# Fitting a helical minibinder to the strands of a DUF4440 protein

The site on this DUF4440 domain-containing protein from Gammaproteobacteria poses a problem of shape and polarity. Its strands display aromatic and aliphatic side chains, while the surrounding loops bring charges and exposed backbone. A binder has to cover the greasy surface without leaving polar groups buried and unpaired.

Target sequence: MSELTDFHLFWGTAMTVAEKKSASMEGESAEDFARKLYEEYVAQGAPKNKKKWLTERLDNEYLCMKDKPVWVGEPAWLYHQGHPMVFLHQFLVLPTAQHIKEEISLGETVYVFGSKHLVKRPTGDIWTDIYRMAVQTYEGETTTEIFK

Starting binder, 66 residues: SEELEAQAEAAMEEIIEGGLSPEERVEQIVEKAEQLAEQLGDSSPETVSSIKFTLFRVFVSLPNRR

Predicted structure:
Amino acid sequence: MSELTDFHLFWGTAMTVAEKKSASMEGESAEDFARKLYEEYVAQGAPKNKKKWLTERLDNEYLCMKDKPVWVGEPAWLYHQGHPMVFLHQFLVLPTAQHIKEEISLGETVYVFGSKHLVKRPTGDIWTDIYRMAVQTYEGETTTEIFK
Amino acid sequence: SEELEAQAEAAMEEIIEGGLSPEERVEQIVEKAEQLAEQLGDSSPETVSSIKFTLFRVFVSLPNRR
């Protein structure tokens, strides 16, 4: 019971640090990453200043191809297999004049993520061709279009 | 429309088969959206953004990545 509480407190701090980096750490795949971070933290002696450790450890974990995402609502960083994805692109899907007149839609912002880029390994270079999108409505509600 | 989605699927398969990095693929998809809008005779931001969304939706939905 206390070990579950310790992890969840750590994860809560990690979420706060991620938000300061324009990212987030929620959902099942992000939980896998949070557990990996917690294991590293404990293995290094559970340093007293959790937030400082996390801030330094998460430096360069939320990578962007060009620009950081500009979130309409709360940050909705996507994860794959327990690792933060790379932010690639965002764009506004503009409503037509008809949609605006009928108050059906005021636009949606799309955020495109990809798996981490090509990594040189002893067995050769590997790409994981996983791409995902998060969509935020004008009001900041997030949906995710999941690819298998 | 159904014809746009068919063109999108063909374009995305071509981009994927090229062995490009994720960054290069995103750049080509954005360029393709602009090209398709021009072919339709409507390069308005509304049309370009709608095509872009269609292309990225198809792109993330394609199965069996390498």

The structures and binding outcomes described here come from a predictive model, and none is measured in an experiment.

The binder meets the target mainly through helices 2 and 3. Helix 2 runs past target Met65, Leu88, His89 and Asp129, helix 3 lies over target Phe91, Val93 and Met133, and both touch target Tyr131. Each variant makes one or two swaps in the parent sequence, meaning the best design so far, and is compared with it. Swaps are always in the binder, and any residue numbered above 66 belongs to the target.

## The strand surface and the region around Tyr131

The swap F53I, in helix 3, is computed to be strongly unfavorable. Binder Phe53 spreads its ring over target Phe91, Val93, Val110, Met133 and Val135. Isoleucine keeps Phe91 and Val110 and picks up Ile104, but lets go of the rest. Both side chains are hydrophobic, so the likely problem is that a compact, branched group cannot cover the same patch as a broad ring.

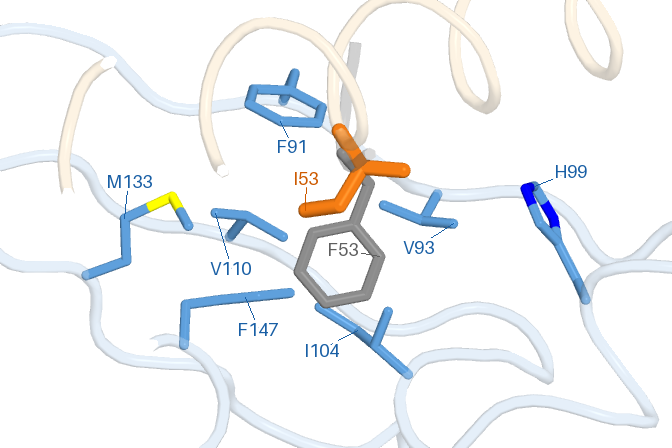
F53I, with the old side chain in gray, the new one in orange, and target residues including Phe91, Val93, Ile104 and Val110 in blue. Dashes in these pictures mark polar contacts in a single prediction; the text goes by what most predictions agree on, which may be fewer bonds.

A variant pairing R25F in helix 2 with R66H at the binder's C terminus is a much poorer predicted binder. Binder Arg25 forms a salt bridge with target Asp129 and a hydrogen bond to Tyr131, whereas phenylalanine only rests against the tyrosine. Position 66 hardly reaches the target with either side chain. The binder also shifts, and its Ser49 trades a hydrogen bond to the backbone of Leu94 for one to that of Leu92. Losing Arg25's polar contacts is a plausible cause, although the two swaps are not separated.

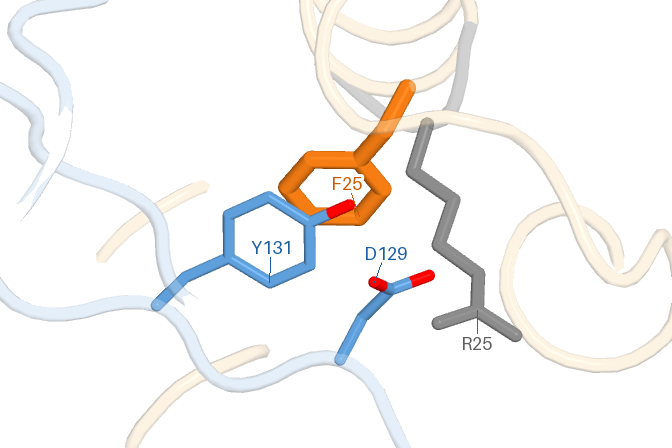
R25F beside target Asp129 and Tyr131.

The calculation favors V60I, in helix 3. Binder Val60 touches target Tyr131, Arg132 and Met133, and isoleucine retains Tyr131 and Met133. No new partner accounts for the gain, though the extra carbon may fill the space between those two side chains more snugly. Ile60 enters the parent sequence.

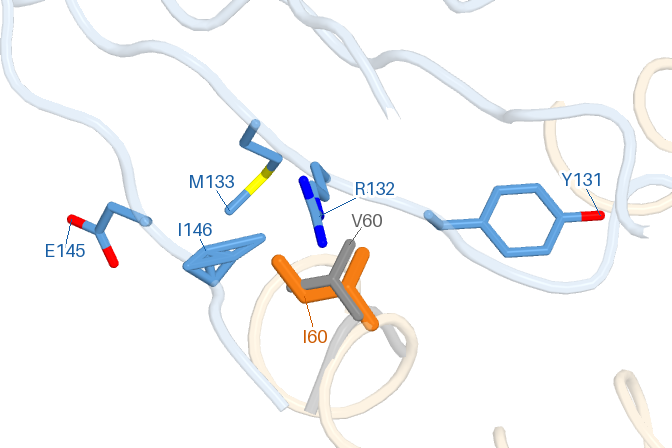
V60I near target Tyr131, Arg132 and Met133.

Made together, the helix 3 swaps F56M and I60L are strongly disfavored by the calculation. Binder Phe56 lies against target His89, Phe91 and Val112, and methionine exchanges His89 for Met133. Leu60 keeps the partners of Ile60 and adds target Phe147. However, the binder moves, and the losses include Arg25's hydrogen bond to Tyr131 and Phe53's contact with Val135. The rigid ring, the isoleucine's shape, or both may help seat the helix.

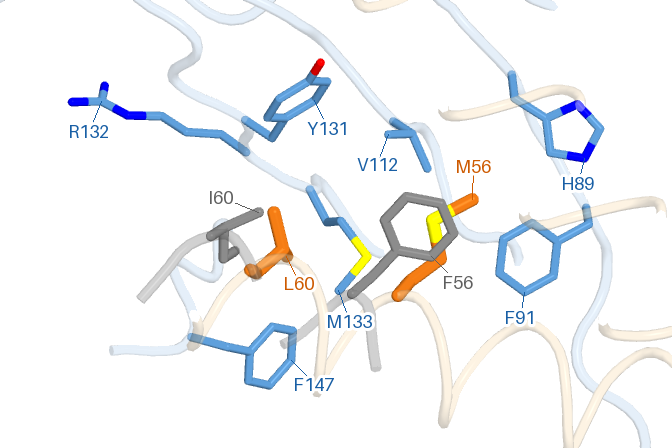
F56M and I60L among target His89, Phe91, Val112, Tyr131, Met133 and Phe147.

## Helix 2 and the neighboring loops

P22Q yields a better predicted binder. In the parent sequence, Pro22 at the start of helix 2 contacts only target Leu88. Glutamine keeps that contact, extends to Gly114 and Tyr131, and makes a hydrogen bond to the backbone of Ser115. A long side chain with an amide tip probably suits this spot, where a strand gives way to a loop with backbone groups available. Gln22 is carried forward alongside Ile60.

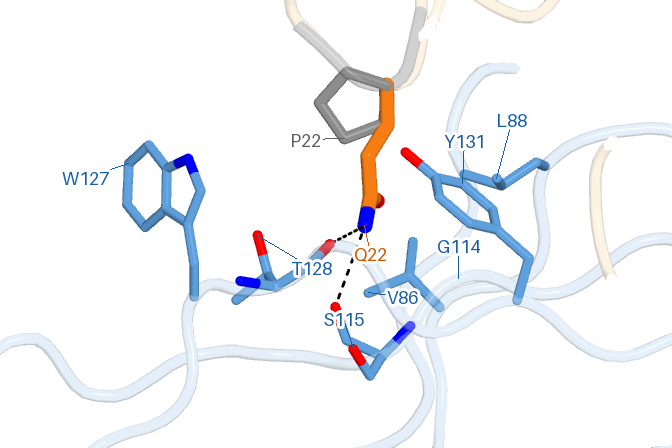
P22Q with target Leu88, Gly114, Ser115 and Tyr131.

R25D is computed to be unfavorable. Aspartate still makes a hydrogen bond to target Tyr131, but the salt bridge with Asp129 is replaced by two negative charges close together. Binder Val26 also loses touch with target Met65. Read with the earlier variant containing R25F, this suggests that position 25 benefits from a positive charge facing Asp129.

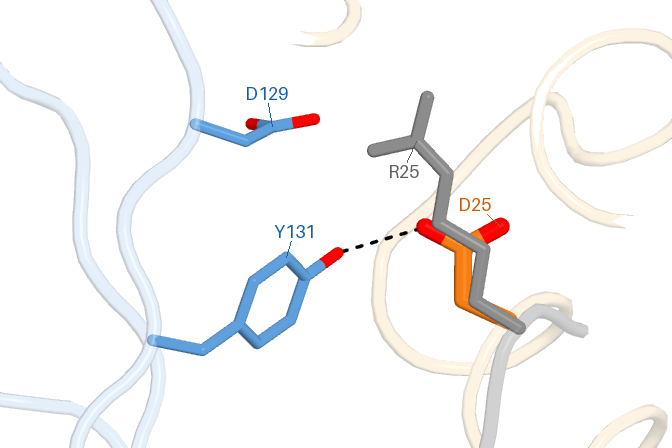
R25D next to target Asp129 and Tyr131.

## The flanks of helix 3

The calculation strongly disfavors R57V. Binder Arg57 only grazes target Met133 and Glu145, and valine grazes Met133 alone, so the contacts do not explain so large an effect. Arginine may offer a longer-range attraction to Glu145, and valine is generally less suited to a helix.

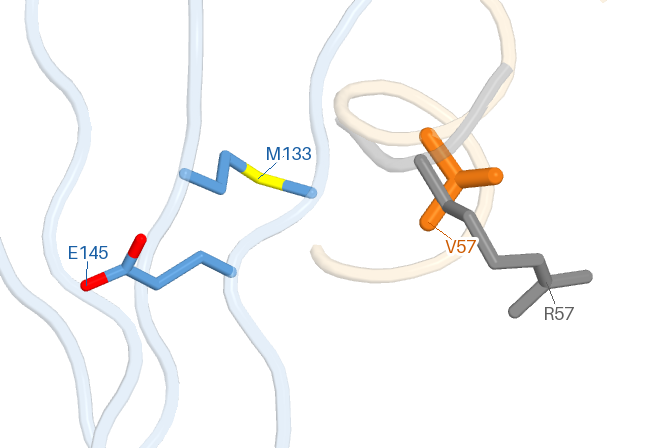
R57V near target Met133 and Glu145.

S49L makes a much poorer predicted binder. Binder Ser49 forms a hydrogen bond to the backbone of target Leu94, and with leucine there the model cannot place the binder reliably. Leucine lacks a hydroxyl and takes more room, either of which could spoil a close approach to the target's main chain.

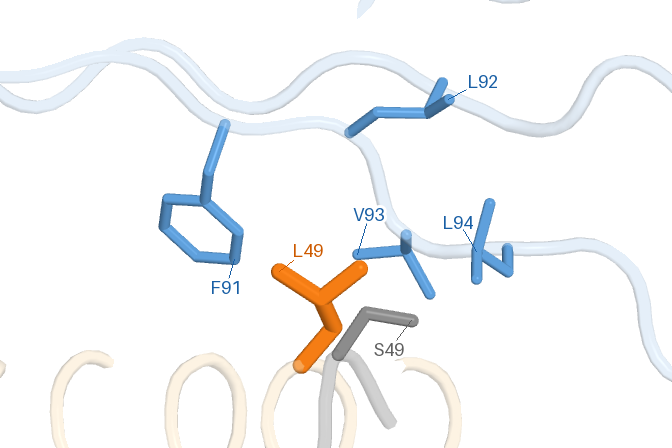
S49L beside target Phe91, Leu92, Val93 and Leu94.

Combining P45Y with S49I is computed to be highly unfavorable. Binder Pro45, early in helix 3, just brushes target Leu94, whose backbone is Ser49's partner. The variant's placement is too uncertain to read new contacts from it. The result fits a need for serine at position 49, but the tyrosine could also contribute.

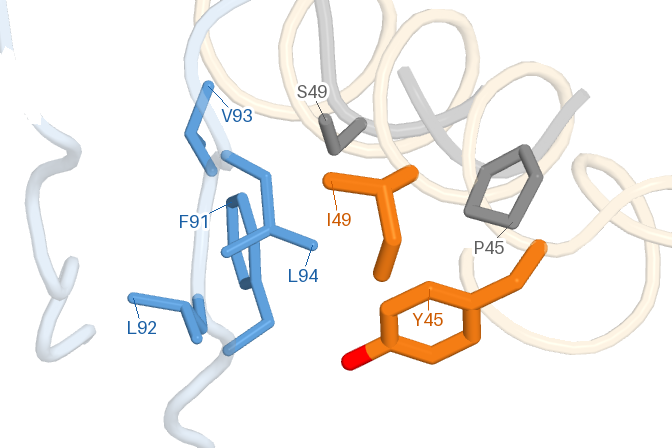
P45Y and S49I along the target stretch from Phe91 to Leu94.

## Around the rings of His89, Phe91 and Tyr131

V30N, in helix 2, is computed to be roughly neutral. Binder Val30 leans on target His89, and asparagine makes a hydrogen bond to it instead. Meanwhile, binder Val26 loses target Met65 and binder Phe53 loses Phe91. A new hydrogen bond need not bring a net gain, since its partners must give up bonds to water. The parent sequence keeps Val30.

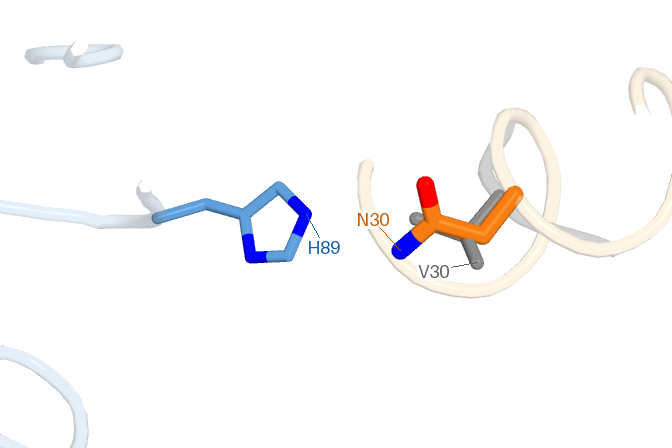
V30N facing target His89.

F53L is disfavored by the calculation. Leucine holds on to target Phe91 and Val93 but misses Val110, Met133 and Val135, which the phenylalanine reaches. As with isoleucine, a smaller aliphatic group appears unable to stand in for the ring.

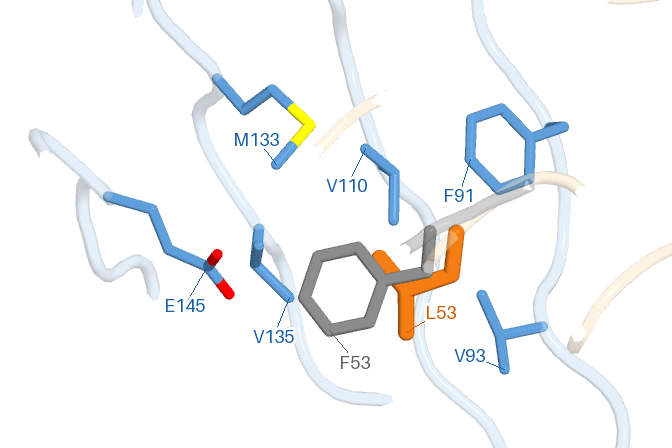
F53L over target Phe91, Val93, Val110, Met133 and Val135.

With F59K, in helix 3, the design is a far poorer predicted binder. Binder Phe59 rests against target Tyr131, while lysine finds no stable partner. Binder Arg25 also loses its hydrogen bond to Tyr131, and Ile60 parts from Met133. The ring may therefore help organize several contacts around the tyrosine.

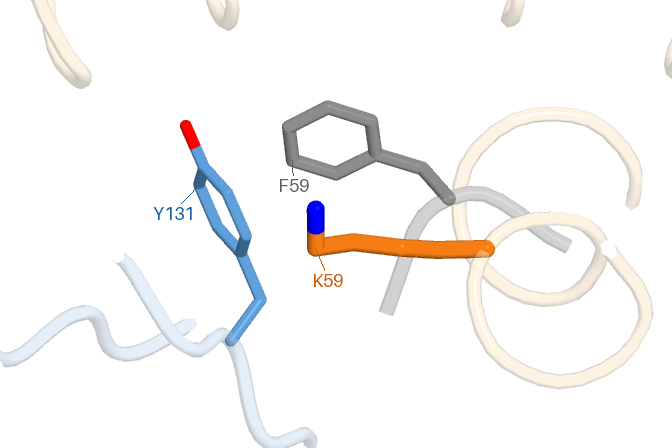
F59K beside target Tyr131.

S49E is computed to be strongly unfavorable. Glutamate lies against target Phe91 and gives up serine's hydrogen bond to the Leu94 backbone. A new hydrogen bond from binder Lys52 to target His89 does not compensate. Every replacement tried at position 49 is larger than serine, which suggests that small size and a well-placed hydroxyl matter more than polarity alone.

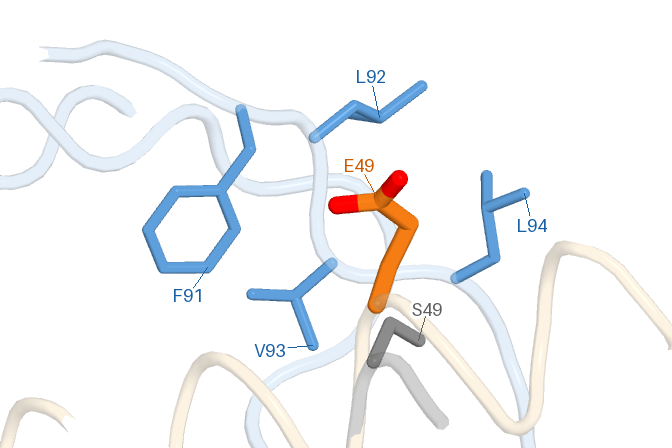
S49E with target Phe91, Leu92, Val93 and Leu94.

The calculation disfavors F59Q. Glutamine stays against target Tyr131, as phenylalanine does, and the penalty is smaller than with lysine. Keeping the contact seems to help, but an amide probably makes a weaker partner for the tyrosine than another aromatic ring.

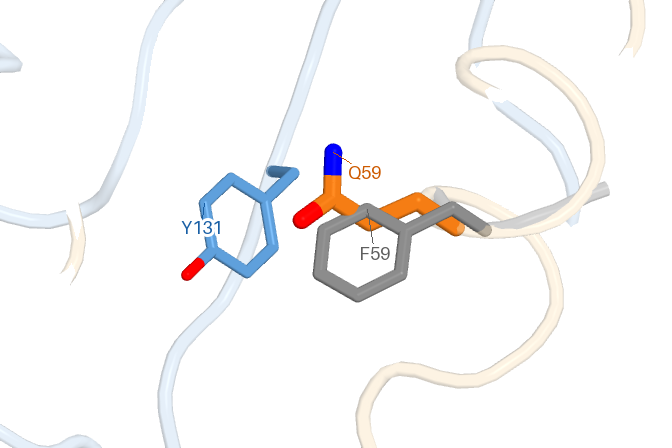
F59Q next to target Tyr131.

## The rim, from target Met65 to the target's C terminus

V26Q, in helix 2, gives a much poorer predicted binder. Binder Val26 nestles among target Met65, Leu88 and His89, and with glutamine the model settles on no dependable arrangement. A longer, polar side chain may be hard to accommodate in this largely nonpolar niche.

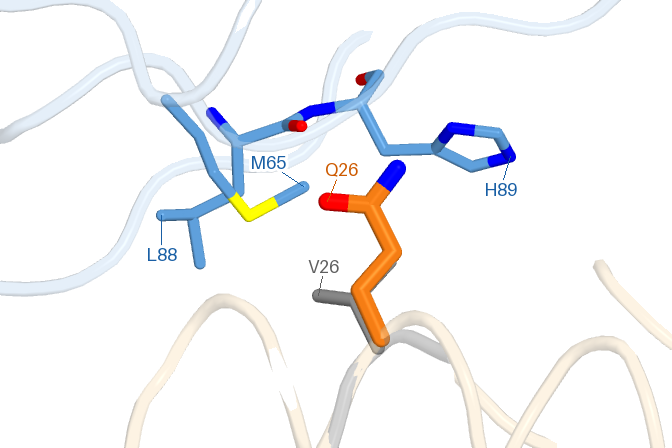
V26Q, laid onto the pose of the parent sequence, with target Met65, Leu88 and His89.

E23L, a helical turn away, is strongly disfavored by the calculation. Glutamate and leucine both touch target Met65, although binder Val26 loses its own contact with that methionine. The same loss occurs in the neutral V30N variant, so the contacts leave this result unexplained.

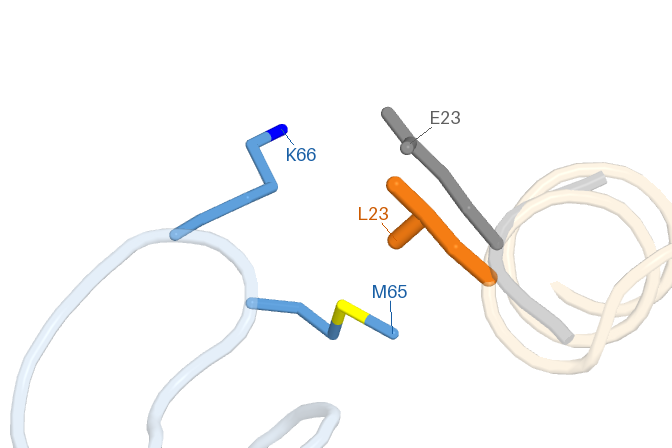
E23L near target Met65 and Lys66.

R57W is computed to be highly unfavorable. Where binder Arg57 skims target Met133 and Glu145, tryptophan presses against Lys101, Glu103 and Ile146. Binder Phe53 gains Lys101 but loses Val93, so the bulky ring may disturb the central packing. Valine and tryptophan both remove a positive charge near Glu145, which could be a shared cause.

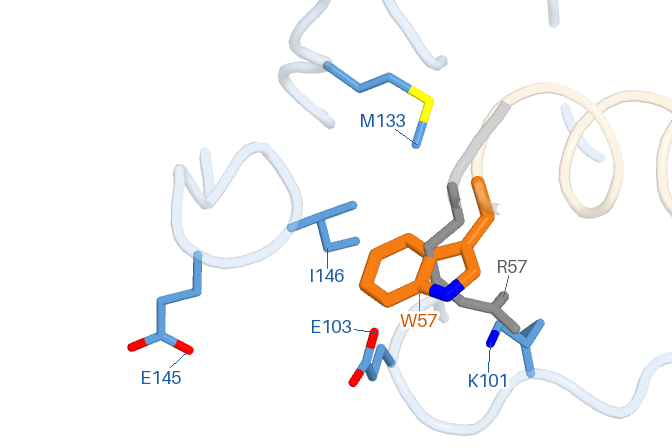
R57W among target Lys101, Glu103, Met133, Glu145 and Ile146.

A variant pairing E23F with N64W is favored by the calculation. Binder Phe23 touches target Met65, as the glutamate does. At the end of helix 3, binder Asn64 makes only glancing contact with target Phe147 and Lys148, whereas tryptophan settles against His80, Pro122, Ile130 and Phe147. Covering these loop residues with a large ring is an appealing explanation, but neither swap is tested alone, so the credit cannot be assigned. Both enter the parent sequence.

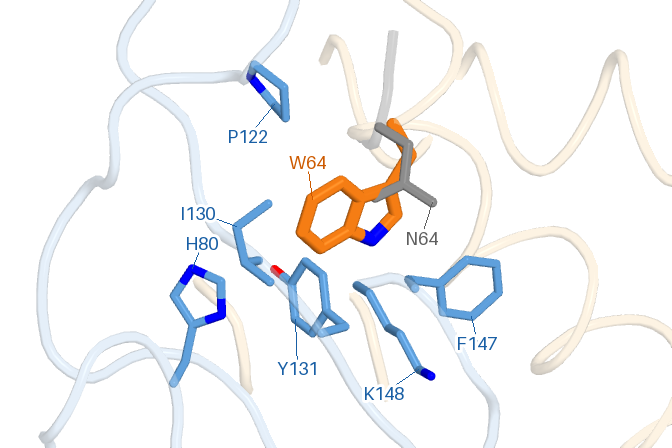
N64W with target His80, Pro122, Ile130 and Phe147.

## The interface as a whole

The best design overall carries P22Q, E23F, V60I and N64W. It is a far better predicted binder than the starting design, and its interface is modelled with confidence.

Final sequence: SEELEAQAEAAMEEIIEGGLSQFERVEQIVEKAEQLAEQLGDSSPETVSSIKFTLFRVFISLPWRR

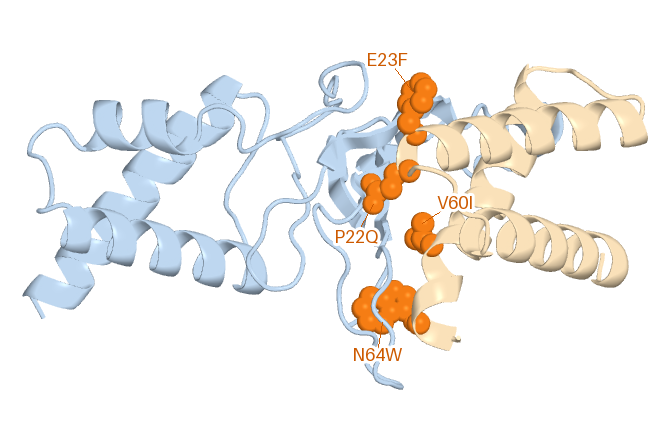
The whole final complex, with the target in pale blue, the binder in pale orange, and side chains that differ from the start as orange spheres.

The predictions favor an aromatic face on helix 3, laid across the target's strands. Binder Phe53 covers the patch around target Phe91, Val93 and Val110, Phe59 meets Tyr131, and Ile60 fits against Tyr131 and Met133. Binder Phe56 completes this face, although it is changed only in a double swap. On helix 2, the compact Val26 is preferred to glutamine, while position 30 accepts valine or asparagine.

Around that core, the predictions favor polar side chains with specific partners. Binder Ser49 and Gln22 bond to the target backbone at Leu94 and Ser115, respectively, and Arg25 pairs with Asp129. In the final model, Gln22 also bonds to Asp129, and Arg57 forms a salt bridge with Glu145. At the rim, binder Phe23 and Trp64 are favored as a pair.

The swaps to avoid, according to the calculation, are those that shrink the ring at position 53, put polar groups at 26 or 59, enlarge Ser49, or remove the positive charge at 25 or 57. Added hydrophobicity is not enough in itself, since leucine at 23 and tryptophan at 57 both touch the target and both give much poorer predicted binders.